User: How can a small protein grip a site made of an exposed strand edge, a proline-rich tail and a helix bearing both acidic and greasy side chains? The target is an EthD domain-containing protein from Mycena, the binder a 78-residue minibinder.

Target: MLPPKTPLGLGVALIDNGPDVTDEQLADWYEGEHIPRRLTVPGIMSAQRFKAIDSKTPKWLTLVDLEAPEIASSPAYLALASQGSDTEKLIFSKLGGTSVQIYAHTQTFVHPNTIPKNDLPTKYLLTVGFVPDSTEAGAELDKWYEEEHMELLAKVPGWKAGKRFLLTSQKNRGSLADQPEAKYFAVHWFDNKDFAGTPEFQHASSTPWRLRILEHCTREARTWELTKDFGSA

Starting binder: MARDVEELVRRLVQLYRRGKIRSSEFRALARLIERRAGVSISFFFSRKGFPVYRIRYTGGPLSEDDYREILRLLERFR

In silico complex, binder last:
């Protein structure tokens, strides 16, 4: 029996509806046409759609597992742009803004009790983007994550797994024109939405090393709830 | 990378957790996986004894033959 492939790339899409596209219109188009068409591309492996639960904008996140980051520049992927329906063209003309980011997958961290094929994706997701001030700040961030931060996050009740990524490209439009280019991106899967209020999470968020990291990095953390799992392609 | 190195590491950790292999065997098998899959693997042991593990992707692809060979070796300890 052949093993499943490890995705080595990640597509990240942030969407701001704007005033002229309802949540229902966005969902109907995105789930009925947009993502299913992308899942026909060789090398796109899976997709999940999320809604923000942190009262922040943009409200919509989609994660797309890629065999490699360059799938997003493959001929089959690029051909999708000319194949959109009239509905897709109308929705795009009315959206407030988008940010589409492509990442290279660098690390996976797994809780010993997690069985990824059974337990992932979980219902709740923490995403964290970092913009380091320098190459040296990025190297220190990487060291901190590996040597301190992951061990502390892994103690938070309900943490199942995490992954880290490096940015390869980003395209922003409209209201998201200024979306930061987070060179370092992390995703953490939790089985509950209350993880940030735990003593373990508060401890992981307040160490002296973390404070020093944030002196040299801009950080954005978002929390999300899974609304649709499109499964494997 | 064509084969799922994460499954091999999961199986190795479960063997260690279940007491089927000793620390020396665990380390040797972990190093074998690192060499064949082009990854770096770290384990974060706690006082409660079971490691969170990290896989860093650093090298070339894991061949189907290497995947099957390593899986067979792990199965010997079940």
């Amino acid at each position: 029996m052949l093993p499943p492939k490890t995705p080595l790339g990640l597509g990240v899409a942030l969407i701001d509806n704007g005033p002229d596209v309802t949540d229902e219109q966005l969902a109907d188009w995105y789930e009925g046409e947009h993502i299913p068409r992308r899942l026909t591309v060789p090398g796109i492996m899976s997709a999940q759609r999320f809604k923000a639960i942190d009262s922040k904008t943009p409200k919509w996140l989609t994660l797309v597992d890629l065999e490699a980051p360059e799938i997003a520049s493959s001929p089959a992927y690029l051909a999708l742009a000319s194949q959109g329906s009239d509905t897709e063209k109308l929705i795009f003309s009315k959206l407030g803004g988008t940010s589409v980011q492509i990442y290279a997958h660098t690390q996976t961290f797994v809780h010993p009790n997690t069985i990824p094929k059974n337990d992932l994706p979980t219902k709740y997701l923490l995403t964290v983007g970092f913009v380091p001030d320098s190459t040296e700040a990025g190297a220190e961030l990487d060291k901190w994550y590996e040597e301190e931060h992951m061990e502390l996050l892994a103690k938070v009740p309900g943490w199942k797994a995490g992954k880290r990524f490096l940015l390869t490209s980003q395209k922003n439009r409209g209201s998201l024109a200024d979306q930061p280019e987070a060179k370092y991106f992390a995703v953490h899967w939790f089985d509950n939405k209350d993880f940030a209020g735990t003593p373990e999470f508060q401890h992981a968020s307040s160490t002296p090393w973390r404070l020093r990291i944030l002196e040299h990095c801009t950080r954005e953390a978002r929390t999300w709830e899974l609304t649709k799992d499109f499964g494997s392609a | 990378m064509a084969r799922d190195v994460e499954e091999l590491v999961r199986r190795l950790v479960q063997l260690y957790r279940r007491g089927k292999i000793r620390s020396s065997e665990f380390r040797a098998l972990a190093r074998l996986i690192e060499r064949r899959a082009g990854v770096s693997i770290s384990f974060f042991f706690s006082r409660k004894g079971f490691p969170v593990y990290r896989i860093r992707y650093t090298g070339g692809p894991l061949s189907e033959d290497d995947y099957r060979e390593i899986l067979r070796l792990l199965e010997r300890f079940r």

Reply: A strand edge offers backbone hydrogen bonds, prolines offer nonpolar surface, and acidic groups need water or a polar partner. All structures and outcomes here come from prediction, with no binding measured. Each step mutates the working design, meaning the best binder so far.

User: The first step is F50Y, Y53H and E64Q. Binder F50 rests on target P112, Y53 packs and pairs backbones with target V110, and E64 touches target L2. What would you expect?

Reply: Expect much weaker binding, with no reliable pose. Histidine may support the strand pairing less well than tyrosine, but any of the three could be responsible.

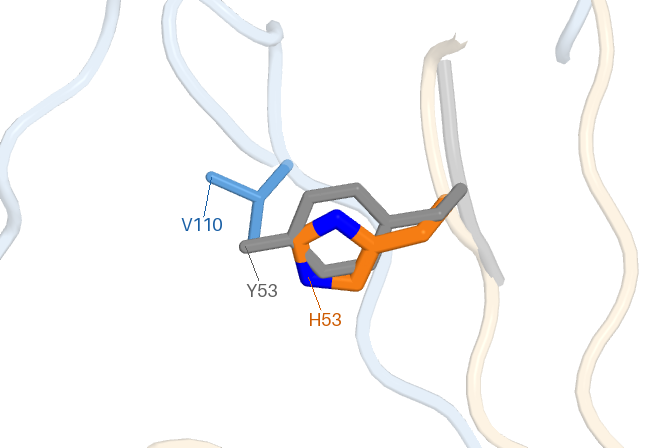
Y53H beside target V110, with the old side chain gray, the new one orange and the target blue. Only one of the repeated predictions is pictured each time, with dashes for its possible hydrogen bonds; the discussion ignores those that don't recur across predictions.

User: Next come R56H and Y57F. R56 forms salt bridges with target D142 and E146. Y57 lies against target T6, L8 and H105 through T108, hydrogen-bonding to T106 and T108. Is binding tightened or loosened?

Reply: Greatly loosened, by the look of it, and the model cannot place the binder confidently. Histidine is shorter and mostly neutral, while phenylalanine lacks a hydroxyl, so both may give up polar contacts.

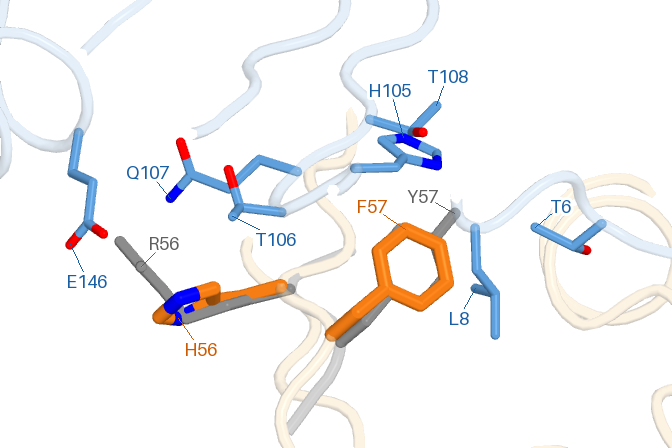
Y57F and R56H with target T6, L8, H105 through T108, and E146.

User: Rank D4N, F50I and R56K against the working design. D4 hydrogen-bonds to target P4 and T6, F50 touches target P112, and R56 has its two salt bridges.

Reply: The variant appears stronger and becomes the working design. N4 bonds to the target's P4 backbone, I50 still touches target P112, and K56 keeps the bridge to target E146. Binder E6 shifts from target T108 to T6. Lysine may help by keeping the charge without crowding target R164 as arginine did, though the credit is shared.

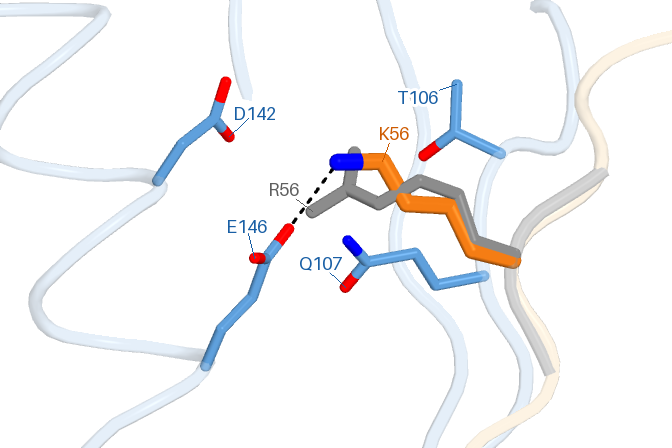
R56K near target Q107, D142 and E146.

User: What consequence do E6D, R10K, F45S and I55K have? E6 hydrogen-bonds to target T6, and I55 pairs backbones with target T108. R10 only grazes target T114 and P116, and F45 target E151.

Reply: Predicted binding becomes far weaker, with no dependable pose. Aspartate has less reach, and lysine may unsettle the pairing strand, but four mutations obscure the cause.

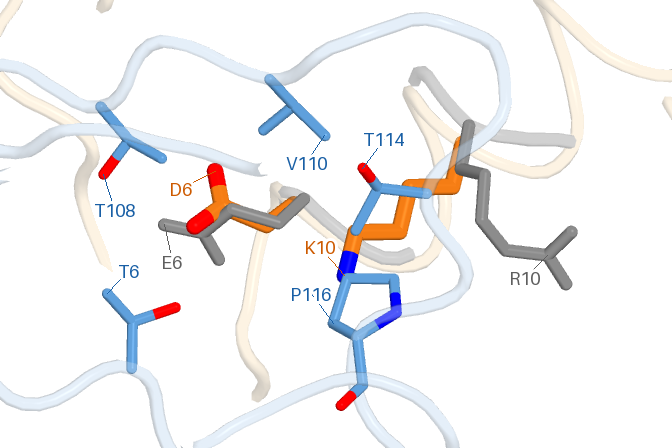
E6D and R10K, overlaid on the earlier pose, near target T6, T108, T114 and P116.

User: Do R3E, V5I and E6N bring about stronger binding? R3's backbone bonds to target T6, V5 brushes that threonine, and E6 bonds to it and packs against it.

Reply: No, predicted binding weakens sharply, and no convincing complex forms. The set reverses one charge and removes another near the target's tail, and this step alone cannot separate the effects.

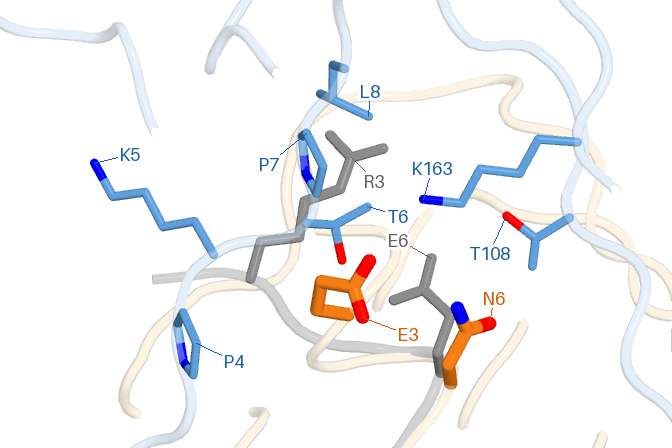
R3E and E6N, overlaid on the earlier pose, near target P4 through L8, T108 and K163.

User: Y53 and I55 pair backbones with target V110 and T108. With Y53R and I55E, does the binder hold more tightly or more loosely?

Reply: Far more loosely, the model predicts, with the pose left uncertain. Backbone bonds are possible with either new residue, so the likely trouble is swapping strand-favoring, largely nonpolar side chains for charged ones.

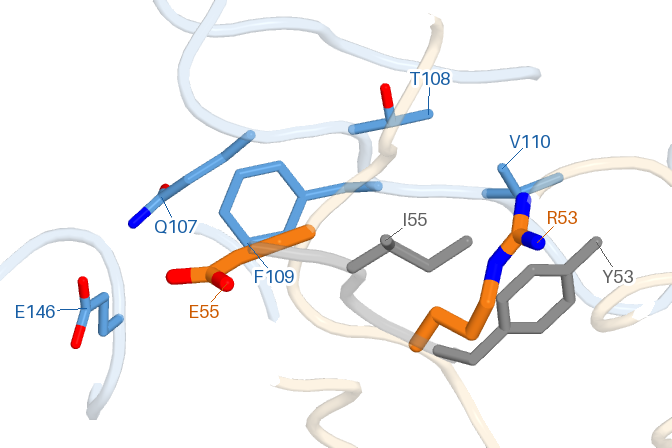
Y53R and I55E, overlaid on the earlier pose, along target Q107 through V110 and E146.

User: What would you expect from R3F and R17Q? R3 has its backbone bond to target T6, and R17 hydrogen-bonds to target P112 and N113.

Reply: Expect roughly unchanged binding, so the working design stays. F3 settles against target L2, while Q17 only skims target P112. Either new packing offsets the lost bonds, or neither arginine contributes much.

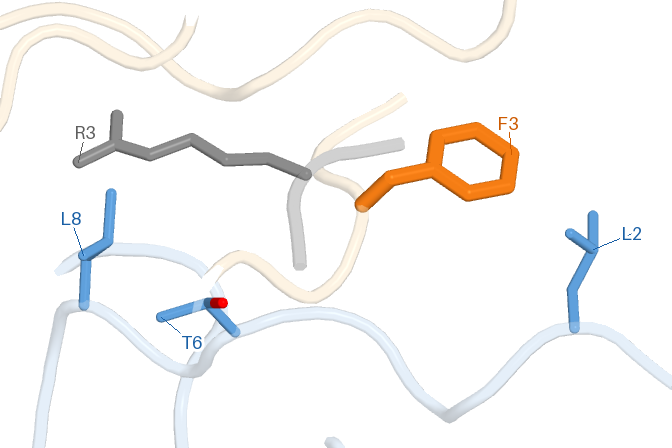
R3F near target L2, T6 and L8.

User: Now R3E and V5I, leaving E6 alone. R3 and V5 both meet target T6, V5 only faintly. Tightened or loosened?

Reply: Tightened, by the look of it, and both mutations carry forward. E3 packs against target T6 and P7 and forms a salt bridge with target K163, apparently worth sitting near acidic target D65. I5 packs against target T6 and bonds to it through its backbone. The earlier trio differed only by E6N, which singles out that mutation as the damaging one there.

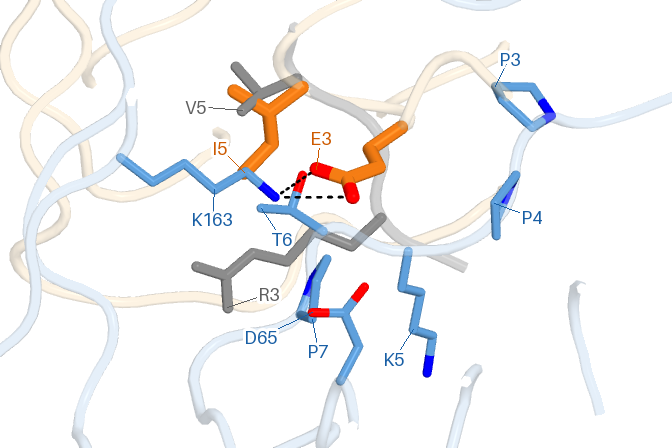
R3E and V5I, with the old binder overlaid on the new pose, near target T6, P7, D65 and K163.

User: Rank A2P, E6D and Y53K against the working design. A2 lightly touches target P3, P4, P116 and K117, E6 bonds to target T6, and Y53 pairs with target V110.

Reply: The working design is predicted to bind far more strongly, and the variant has no trustworthy pose. Shortening E6 and putting a charge at 53 both echo earlier losses, so either is suspect.

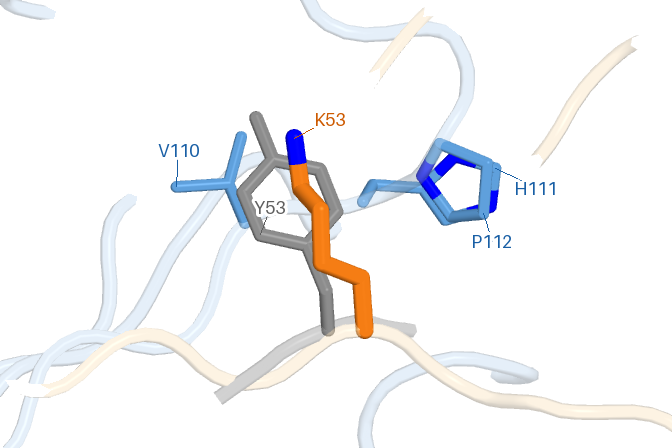
Y53K beside target V110, H111 and P112.

User: What consequence do R17L, I55L and Y57L have? R17 bonds to target P112 and N113, I55 pairs with target T108, and Y57 spans the target's strand and tail.

Reply: Modelled binding becomes much weaker, without a settled pose. R17 was replaced earlier at no net cost, which points toward the strand. Leucine lacks both isoleucine's strand-favoring branch near the backbone and tyrosine's broad ring.

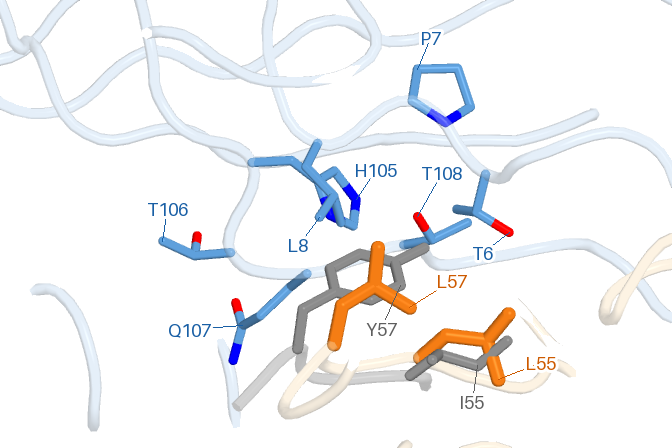
Y57L and I55L against target T6 through L8 and H105 through T108.

User: Do M1Q, E3Y, E6L and Y57L strengthen binding? M1 grazes target P116, K117 and L120, E3 bridges to target K163, E6 bonds to target T6, and Y57 covers target H105 through T108.

Reply: No, predicted binding drops steeply, and placement is again unreliable. Two carboxylates and the tyrosine ring vanish together, and each loss could matter.

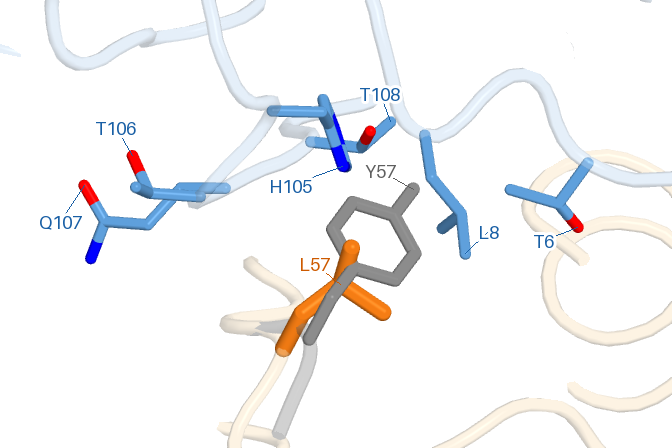
Y57L with target T6, L8 and H105 through T108.

User: G60 just reaches target L8, and Y67 packs against target L2 and P3. With G60A and Y67F, is the hold tighter or looser?

Reply: Much looser, according to the prediction. F67 keeps both contacts and A60 makes no consistent one, while binder E3 slips from its packing on target T6 and P7. The contacts hardly explain so large a loss; perhaps the binder's loop needs glycine's flexibility.

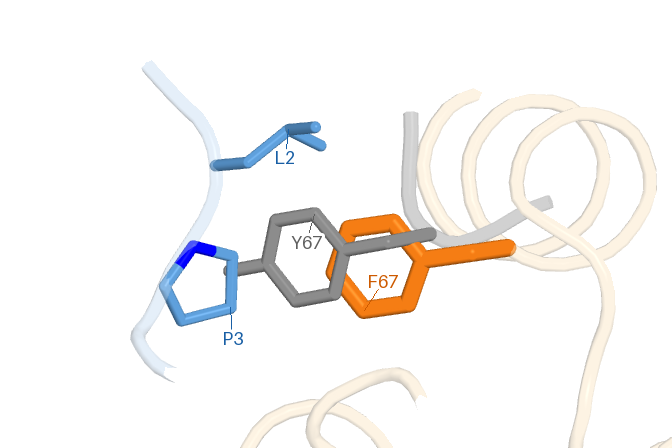
Y67F against target L2 and P3.

User: What would you expect from A2P, V52L, Y53V and R54I? A2 has only glancing contacts, V52 touches target A154 and W159, Y53 pairs with target V110, and R54 lies on target F109 and E146.

Reply: Expect stronger binding, probably, and this becomes the working design. L52 reaches target F109, M150 and W159, I54 packs against target F109 and E146, and V53 preserves the pairing. P2 meets target P116, and binder R10 gains a bond to the target's T114 backbone. Valine and isoleucine favor strands, and leucine plausibly fills the nonpolar patch better, though no mutation is isolated.

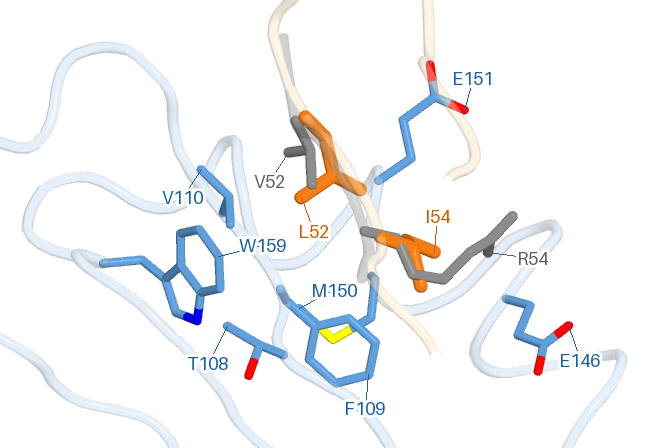
V52L and R54I among target F109, E146, M150 and W159.

User: I55 pairs with target T108, and R68 rests on target L2. With I55S and R68S, is binding tightened or loosened?

Reply: Greatly loosened, by the look of it, with no credible pose. Serine strips bulk from both positions. Every replacement of I55 so far accompanies a large loss, suggesting that it steadies the strand, although it never changes alone.

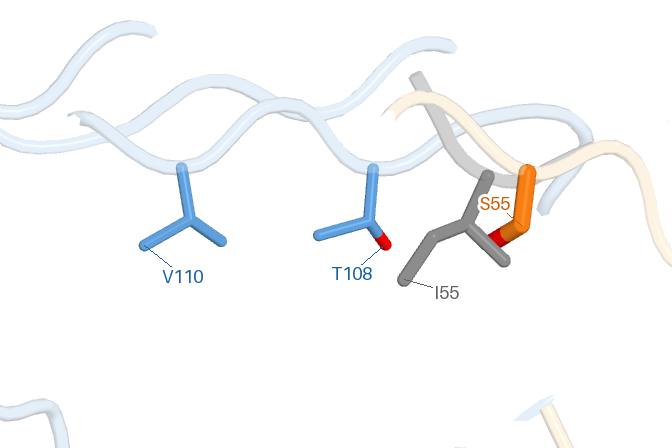
I55S near target T108 and V110.

User: Rank E6N, E7D and F44V against the working design. All three old residues make only faint contact: E6 now with target T108 and V110, E7 with target P3, and F44 with target E146 and E151.

Reply: The working design is predicted to bind far more strongly. N6, D7 and V44 pack against target I115, P3 and E151 respectively, but binder P2 leaves target P116 and R10 loses its bond to target T114. The contacts only partly explain this. Since E6 has no bond to the target to lose here, its role may include positioning the binder's helix.

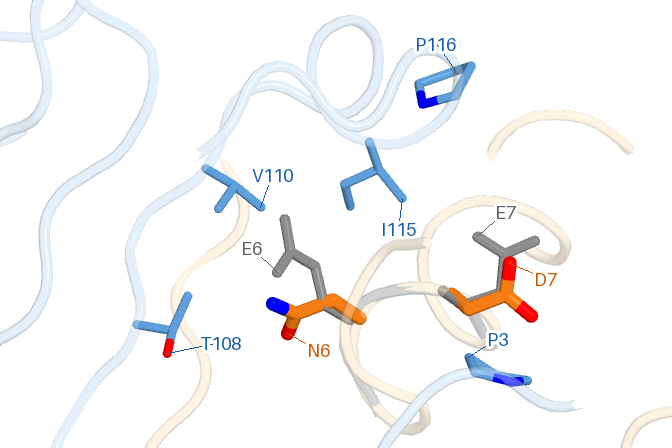
E6N and E7D near target P3, T108, V110, I115 and P116.

User: Which design is best overall, and what does this target want?

Reply: The best carries A2P, R3E, D4N, V5I, F50I, V52L, Y53V, R54I and R56K. It has a confident modelled interface and is predicted to bind far better than the start.

Final binder: MPENIEELVRRLVQLYRRGKIRSSEFRALARLIERRAGVSISFFFSRKGIPLVIIKYTGGPLSEDDYREILRLLERFR

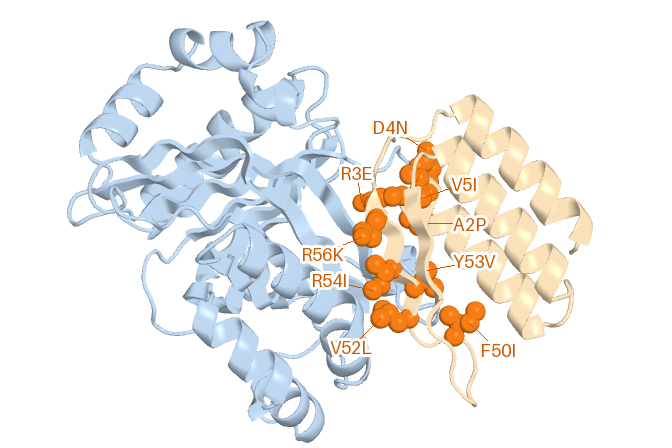
The whole final complex, target pale blue and binder pale orange, with side chains that differ from the start as orange spheres.

The predictions favor a binder strand that pairs with target T106, T108 and V110 through positions 57, 55 and 53. They favor tyrosine at 57, isoleucine at 55 and valine at 53, with nonpolar residues at 52 and 54 covering target F109, M150 and W159. Two charges complement the site, K56 facing target E146 and E3 facing target K163, while N4 and I5 hold the target's tail.

They disfavor charges at 53 or 55, losing Y57, replacing E6, and changing G60 and Y67 together. Most of these preferences rest on grouped mutations, so they are firmer for combinations than for single residues.